# Fitting a nanobody to a helical surface of a DUF488 protein

How does a binder cover exposed leucines while accommodating the charged and polar side chains around them? That is the problem posed by a helical site on the DUF488 domain-containing protein of Methanosarcina sp. Ant1. Every structure and binding effect described here is computed, not measured.

Target sequence: MLSQTYAANVENIRQSYPNAEFVAVMRDRPLCKYSYREYSLVPSKKLIANYNKSQRTKDDWEQFTLRFLEEMQPHVPSVAILRTAKRAQSKDIFLVSHEGPECGERCHRFLLLDLMSNVAKENGFEIKVIR

Starting nanobody: QVQLVESGGGSAQPGGSLRLSCAVSGSTSGFFSLGWFRQAPGKQRELVARIIISSGSTNYADSVKGRFTISRDNGWNTVYLQSNSLKPEDSAVYYCNVVRFNFKLFRLEDYWGQGTQVTVSS

In silico complex, binder last:
Amino acid sequence: MLSQTYAANVENIRQSYPNAEFVAVMRDRPLCKYSYREYSLVPSKKLIANYNKSQRTKDDWEQFTLRFLEEMQPHVPSVAILRTAKRAQSKDIFLVSHEGPECGERCHRFLLLDLMSNVAKENGFEIKVIR
Amino acid sequence: QVQLVESGGGSAQPGGSLRLSCAVSGSTSGFFSLGWFRQAPGKQRELVARIIISSGSTNYADSVKGRFTISRDNGWNTVYLQSNSLKPEDSAVYYCNVVRFNFKLFRLEDYWGQGTQVTVSS
Repeated sequence: MLSQTYAANVENIRQSYPNAEFVAVMRDRPLCKYSYREYSLVPSKKLIANYNKSQRTKDDWEQFTLRFLEEMQPHVPSVAILRTAKRAQSKDIFLVSHEGPECGERCHRFLLLDLMSNVAKENGFEIKVIR
Repeated sequence: QVQLVESGGGSAQPGGSLRLSCAVSGSTSGFFSLGWFRQAPGKQRELVARIIISSGSTNYADSVKGRFTISRDNGWNTVYLQSNSLKPEDSAVYYCNVVRFNFKLFRLEDYWGQGTQVTVSS
């Protein structure tokens, strides 16, 4: 199963999912206990800064999304996406970022859920995704 | 809906030049890349040149590097391929391509023109 949370919520999730892997997809070292960090799946500083300085409209989020998709095209992030999707067939995996629930689904951890779901389908398997 | 119309194809002598144009109509919302592909008889369609919209990065097939240049207008309504130092092996149908991201379905979608013939005499 593949899902997401934010760093401040990890310990609450762990109570319900004691065997889950928590994969940090954030630039700063999280203060929570996590399994490992996937630096290649973190948006660039420039991409985050540009969005944070914007009016954060729907169009601004769409531009963030297109830029993030471009940043995920290289081999290293592409392999990390496929590997994580494959592991989610047999493990409970939570993608962890810094942004709390105030952002709604406008966070790269949700884009990664969609990317991993799509890569699974392209490779002939499916994963259970809980947004 | 996106519509693509190529022009500028035709015949050339070896060492000659052609400028291909692609008129792009419809909404440019979600455009990810614009490019040119070609297909010779009995061959698979191959990438010739591509521009990524967000970064402006370009990619060229090794066989055309230094000879072909992809460009576009500021509004992304026209994509060009300047094809210099043409060789007989450049003979193919050339297709304009747009890749658009569908935010509802969360997937990249290809759009193709009908193609324009380029023939370089041997």

Numbering is sequential along each chain, not by an antibody scheme. The nanobody starts with all three binding loops on the target: CDR1 supplies Phe32, CDR2 supplies Ile52, Ser54 and Ser55, and CDR3 supplies Phe101, Phe103 and Phe106. Each candidate is made from the best design so far, and all replacements are in the binder.

## Candidate 1

We change serine 54 to aspartate. The serine hydrogen bonds to target Glu70 and rests against target Arg67, with which it also shares a backbone hydrogen bond.

The replacement is predicted to make the nanobody bind worse, and no reliable pose emerges. Aspartate probably suffers from bringing a negative charge near the target's glutamate. Ser54 stays.

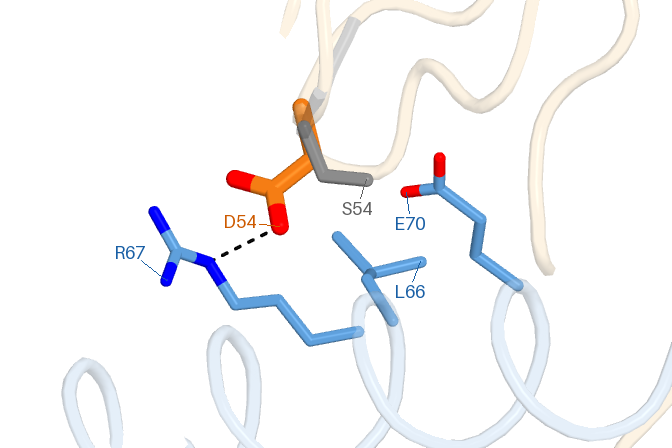
Serine 54 (gray, old) to aspartate (orange, new), with target Leu66, Arg67 and Glu70 in blue. Dashes in these pictures mark polar contacts in a single prediction; the text follows the consensus of the predictions, so the two can differ.

## Candidate 2

The replacements are isoleucine 52 to threonine, leucine 105 to glycine and leucine 108 to tyrosine. The isoleucine lies against target Glu70; neither leucine has a steady partner.

The computed outcome is strongly positive for binding, and all three are carried forward. Binder Thr52 still meets Glu70, Tyr108 grazes target Leu69 and Gln73, and Gly105 makes no lasting contact. Binder Ser54 loses its backbone hydrogen bond. Threonine may suit a charged neighbour better than isoleucine does, but no single replacement can take the credit.

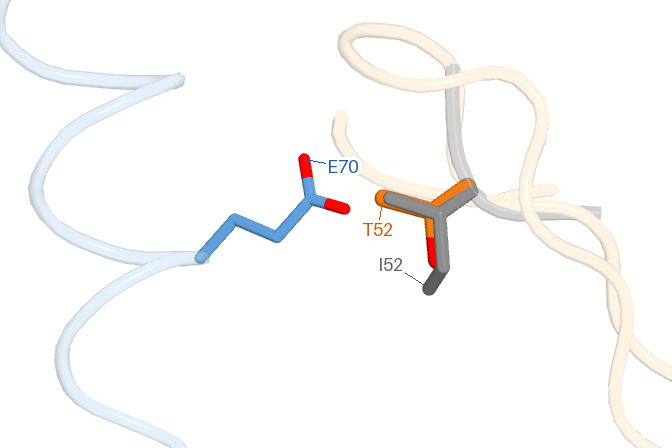
Isoleucine 52 to threonine, beside target Glu70.

## Candidate 3

We change aspartate 110 to asparagine, at a CDR3 position without steady target contact.

The modelled complex is tighter than that of the best design so far, so Asn110 is kept. It has no steady partner either, and contacts do not explain the gain. Removing a negative charge might help against a site with several acidic residues.

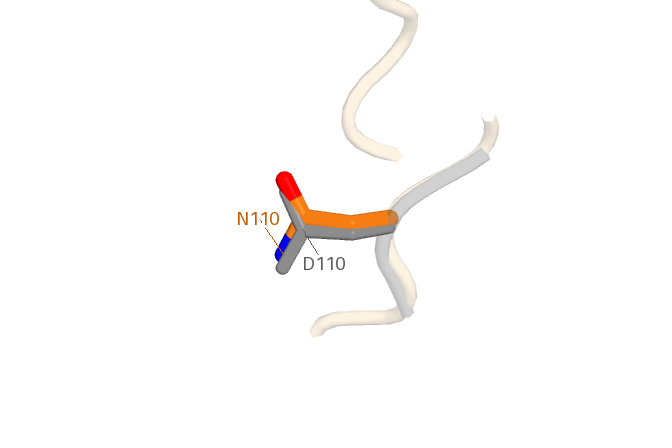
Aspartate 110 to asparagine, with no target residue near enough to draw.

## Candidate 4

In CDR1 we change serine 29 to glycine, phenylalanine 31 to leucine and phenylalanine 32 to tryptophan. The first two brush target Glu62 and Leu66 respectively, while Phe32 covers target Leu69, Glu70 and Gln73.

The predicted change in binding is a large decrease, and the set is dropped. Gly29 has no steady contact, Leu31 still brushes Leu66, and Trp32 adds Leu66 to the old partners. Binder Ser55 loses a backbone hydrogen bond it had with Glu70, perhaps because the reshaped loop disturbs CDR2.

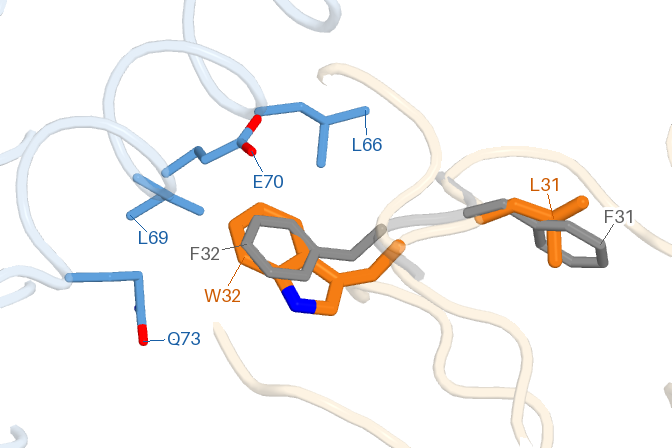
Phenylalanine 32 to tryptophan and phenylalanine 31 to leucine, with target Leu66, Leu69, Glu70 and Gln73.

## Candidate 5

This candidate pairs phenylalanine 32 to tryptophan with phenylalanine 106 to leucine. Phe32 sits as just described. Phe106 nestles against target Leu69, Leu111, Asp114 and Leu115, with a backbone hydrogen bond to Asn118.

Together they are expected to make the nanobody bind far worse, and neither is kept. The variant cannot be placed with confidence. Either the larger ring or the smaller leucine could spoil the fit.

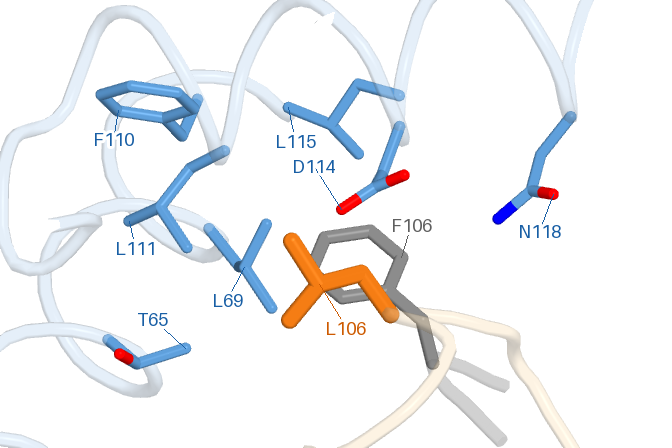
Phenylalanine 106 to leucine, with target Leu69, Leu111, Asp114, Leu115 and Asn118.

## Candidate 6

We change phenylalanine 101 to tyrosine and phenylalanine 106 to tyrosine. Phe101 covers target Leu66 and Leu69, and Phe106 reaches target Leu69, Leu111 and Leu115.

Against the best design so far, the computed outcome is strongly negative. Tyr101 trades Leu66 for target Thr65. Tyr106 retains target Asp114 and the Asn118 bond but leaves the leucines, while binder Ser54 regains its backbone bond to target Arg67. Hydroxyl groups are probably costly to bury against leucines. Both phenylalanines stay.

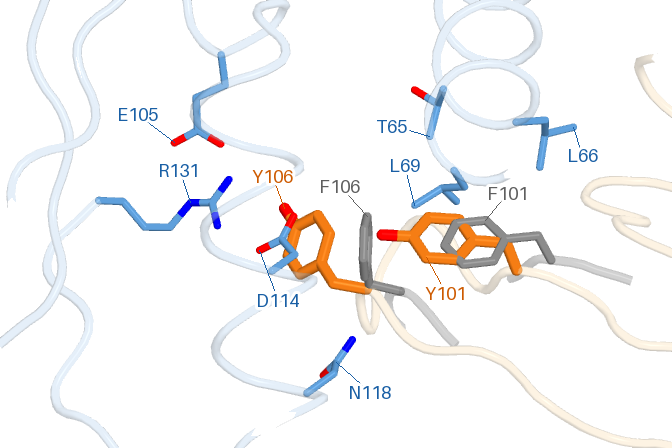
Phenylalanines 101 and 106 to tyrosine, with target Thr65, Leu66, Leu69, Asp114 and Asn118.

## Candidate 7

The replacements are serine 55 to threonine, phenylalanine 106 to tryptophan and tyrosine 108 to asparagine. Ser55 hydrogen bonds to target Glu70, Phe106 covers the target's leucines, and Tyr108 skims target Leu69 and Gln73.

The complex is predicted to be much weaker, so the candidate is set aside. With no dependable pose, we cannot apportion the loss.

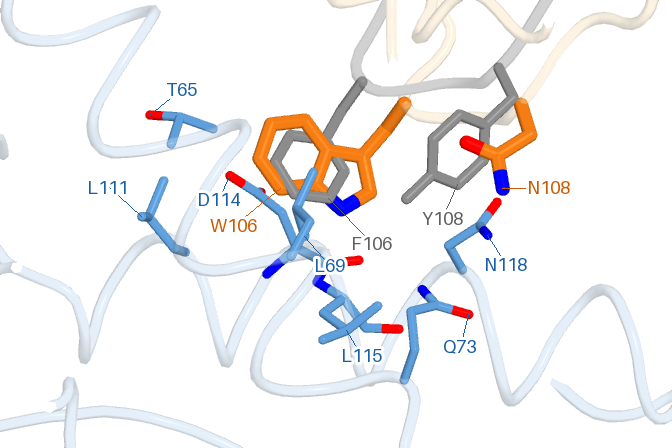
Phenylalanine 106 to tryptophan and tyrosine 108 to asparagine, with target Leu69, Gln73, Leu111 and Leu115.

## Candidate 8

We change serine 55 to aspartate. The serine is linked to target Glu70 by both backbone and side-chain hydrogen bonds.

Computed binding decreases sharply, and Ser55 stays. Asp55 has no steady contact, binder Thr52 leaves Glu70, and binder Phe32 leaves target Leu69 and Gln73. Repulsion between carboxylates likely pushes CDR2 away and loosens the neighbouring packing.

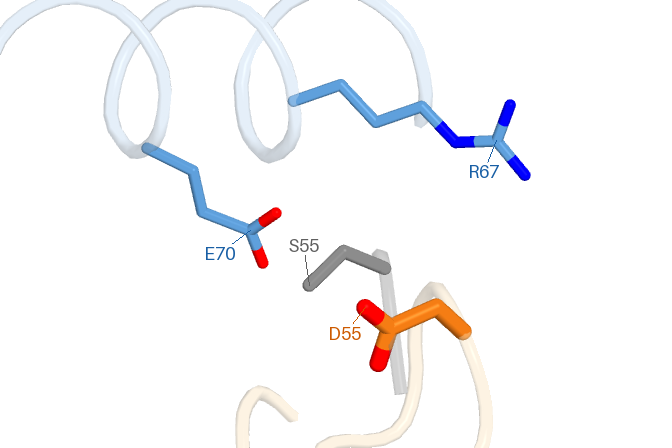
Serine 55 to aspartate, with target Arg67 and Glu70.

## Candidate 9

Here phenylalanine 106 to tryptophan is tried alone. The old ring contacts target Leu69, Leu111, Asp114 and Leu115.

This is predicted to make the nanobody bind far worse, and it is not kept. Trp106 preserves the backbone bond to target Asn118, but gives up Leu69 and Leu115 for packing against the target's polar Thr65 and Asn118. The larger ring apparently cannot settle among the leucines.

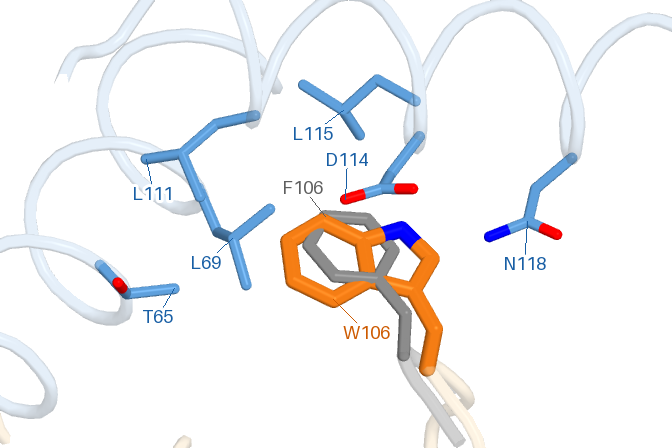
Phenylalanine 106 to tryptophan, with target Thr65, Leu69, Leu111, Leu115 and Asn118.

## Candidate 10

We change glycine 30 to phenylalanine, phenylalanine 103 to methionine and phenylalanine 106 to alanine. Gly30 grazes target Leu66, Phe103 lies across target Glu62, Thr65 and Leu66, and Phe106 occupies the leucine patch.

The computed outcome is strongly negative for binding, with no trustworthy pose, and all three are dropped. Losing two rings plausibly removes much of the nonpolar contact, though new bulk in CDR1 may also interfere.

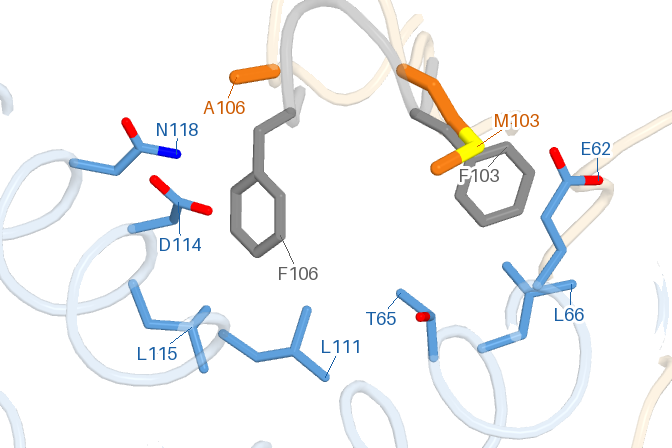
Phenylalanine 103 to methionine and phenylalanine 106 to alanine, overlaid on the earlier pose, with target Glu62, Leu66, Leu111 and Leu115.

## Candidate 11

The replacements are serine 55 to proline, phenylalanine 103 to histidine and phenylalanine 106 to valine. The old residues' target partners include Glu70, Leu66 and Leu115, respectively.

The modelled complex is far weaker and its arrangement uncertain, so nothing is carried forward. Proline cannot donate hydrogen bonds, histidine is more polar, and valine has less reach; any of these could contribute.

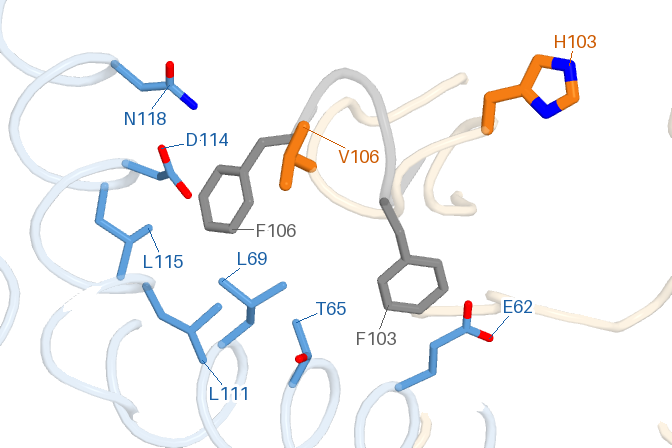
Phenylalanine 103 to histidine and phenylalanine 106 to valine, overlaid on the earlier pose, with target Glu62, Thr65, Leu111 and Leu115.

## Candidate 12

We change glycine 30 to tyrosine and phenylalanine 31 to methionine. Both old residues touch target Leu66 only lightly.

Predicted binding shows a large decrease, and the pair is dropped. Tyr30 lies on target Glu62, Thr65 and Leu66, with a backbone hydrogen bond to Glu62, and Met31 forms one to target Gln63. However, binder Phe103 loses Glu62, Phe32 loses target Gln73, and Ser55 loses its backbone bond to target Glu70. The new contacts seem to displace more useful ones.

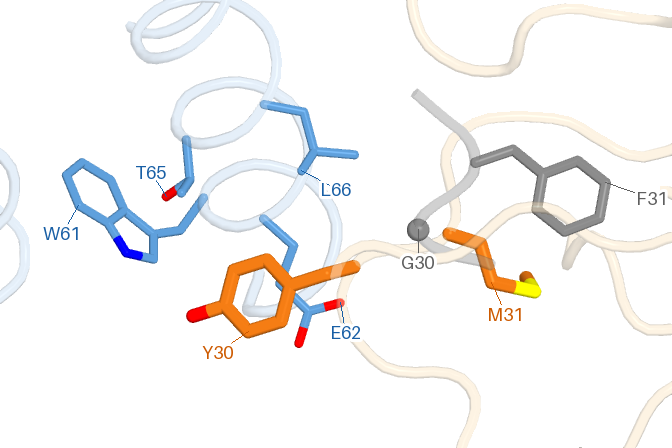
Glycine 30 to tyrosine and phenylalanine 31 to methionine, with target Trp61, Glu62, Thr65 and Leu66.

## Candidate 13

In CDR3 we change phenylalanine 101 to glycine, phenylalanine 103 to asparagine and tyrosine 108 to proline. The phenylalanines together cover target Glu62, Thr65, Leu66 and Leu69; the tyrosine skims Leu69 and Gln73.

These are expected to make the nanobody bind much worse, and none is kept. No clear pose emerges. Lost ring packing and an altered loop shape are both plausible causes.

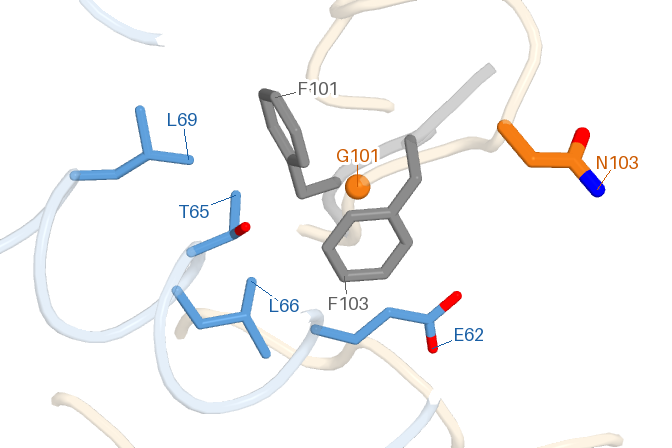
Phenylalanine 101 to glycine and phenylalanine 103 to asparagine, overlaid on the earlier pose, with target Glu62, Thr65, Leu66 and Leu69.

## Candidate 14

Threonine 52 to isoleucine, glycine 105 to leucine and tyrosine 108 to leucine restore the starting residues. Thr52 meets target Glu70, Gly105 has no steady partner, and Tyr108 grazes target Leu69 and Gln73.

Against the best design so far, the computed outcome is strongly negative, without a reliable pose. The reversal is rejected. This supports the replacements of candidate 2, again only as a group.

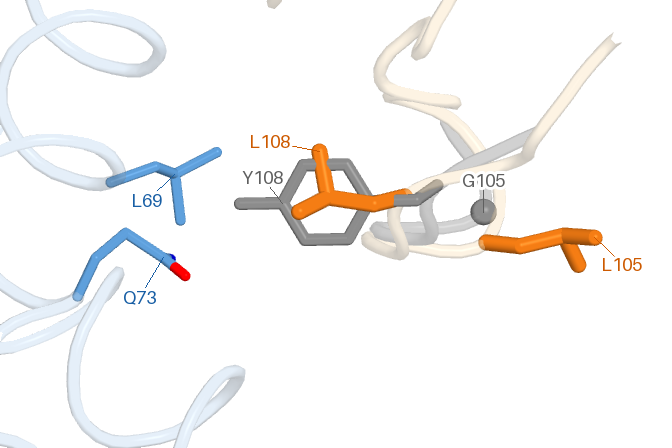
Tyrosine 108 to leucine and glycine 105 to leucine, with target Leu69 and Gln73.

## Candidate 15

We change isoleucine 53 to valine in CDR2 and glycine 105 to histidine in CDR3. Neither old residue contacts the target steadily.

The complex is predicted to be tighter, making this the best design so far. Neither new residue has a steady partner, so contacts leave the gain unexplained. An indirect effect on loop shape is possible.

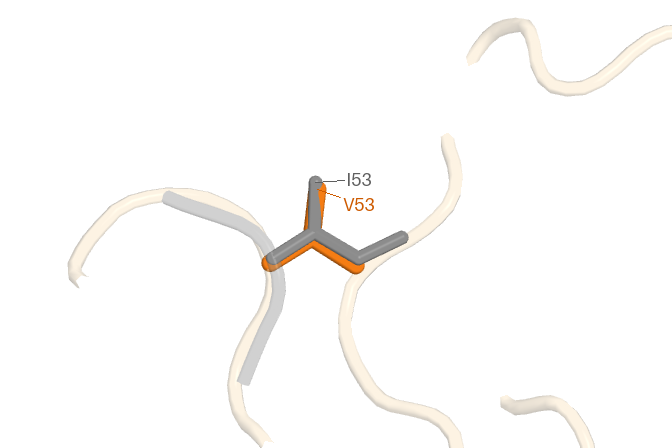
Isoleucine 53 to valine, with no target residue near enough to draw.

## Candidate 16

The replacements are phenylalanine 32 to methionine, serine 55 to asparagine and phenylalanine 106 to valine. Phe32 covers target Leu69, Glu70 and Gln73, Ser55 bonds to Glu70, and Phe106 rests on target Leu111, Asp114 and Leu115.

Computed binding falls steeply, and the set is dropped. The pose is uncertain, perhaps because contacts in all three loops are disturbed at once.

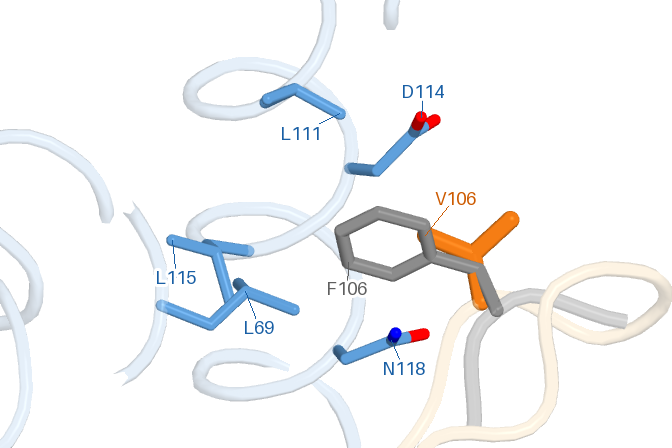
Phenylalanine 106 to valine, with target Leu69, Leu111, Asp114, Leu115 and Asn118.

## What this target wants

The overall best is candidate 15, predicted to bind far better than the start. It carries Thr52, Val53, His105, Tyr108 and Asn110. Its interface is modelled with confidence, and Tyr108 now hydrogen bonds to target Gln73.

Final nanobody: QVQLVESGGGSAQPGGSLRLSCAVSGSTSGFFSLGWFRQAPGKQRELVARITVSSGSTNYADSVKGRFTISRDNGWNTVYLQSNSLKPEDSAVYYCNVVRFNFKHFRYENYWGQGTQVTVSS

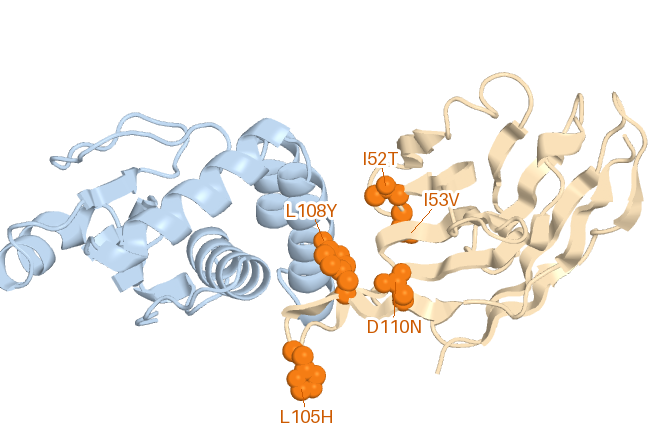
The final complex, with the target pale blue, the binder pale orange and side chains that differ from the start as orange spheres.

The predictions favor phenylalanine at binder positions 32, 101, 103 and 106, covering the target's leucines and their neighbours. The evidence is most direct at 106, where tryptophan alone is strongly unfavorable; the other three are changed only in combinations. Around target Glu70, they favor small, neutral hydroxyl side chains, with binder Ser54 and Ser55 supplying hydrogen bonds and Thr52 packing alongside.

They argue against aspartate at binder positions 54 and 55, against resizing the four rings or making them more polar, and against crowding CDR1. The predicted gains come from keeping that core intact and adjusting positions at or beyond its edge.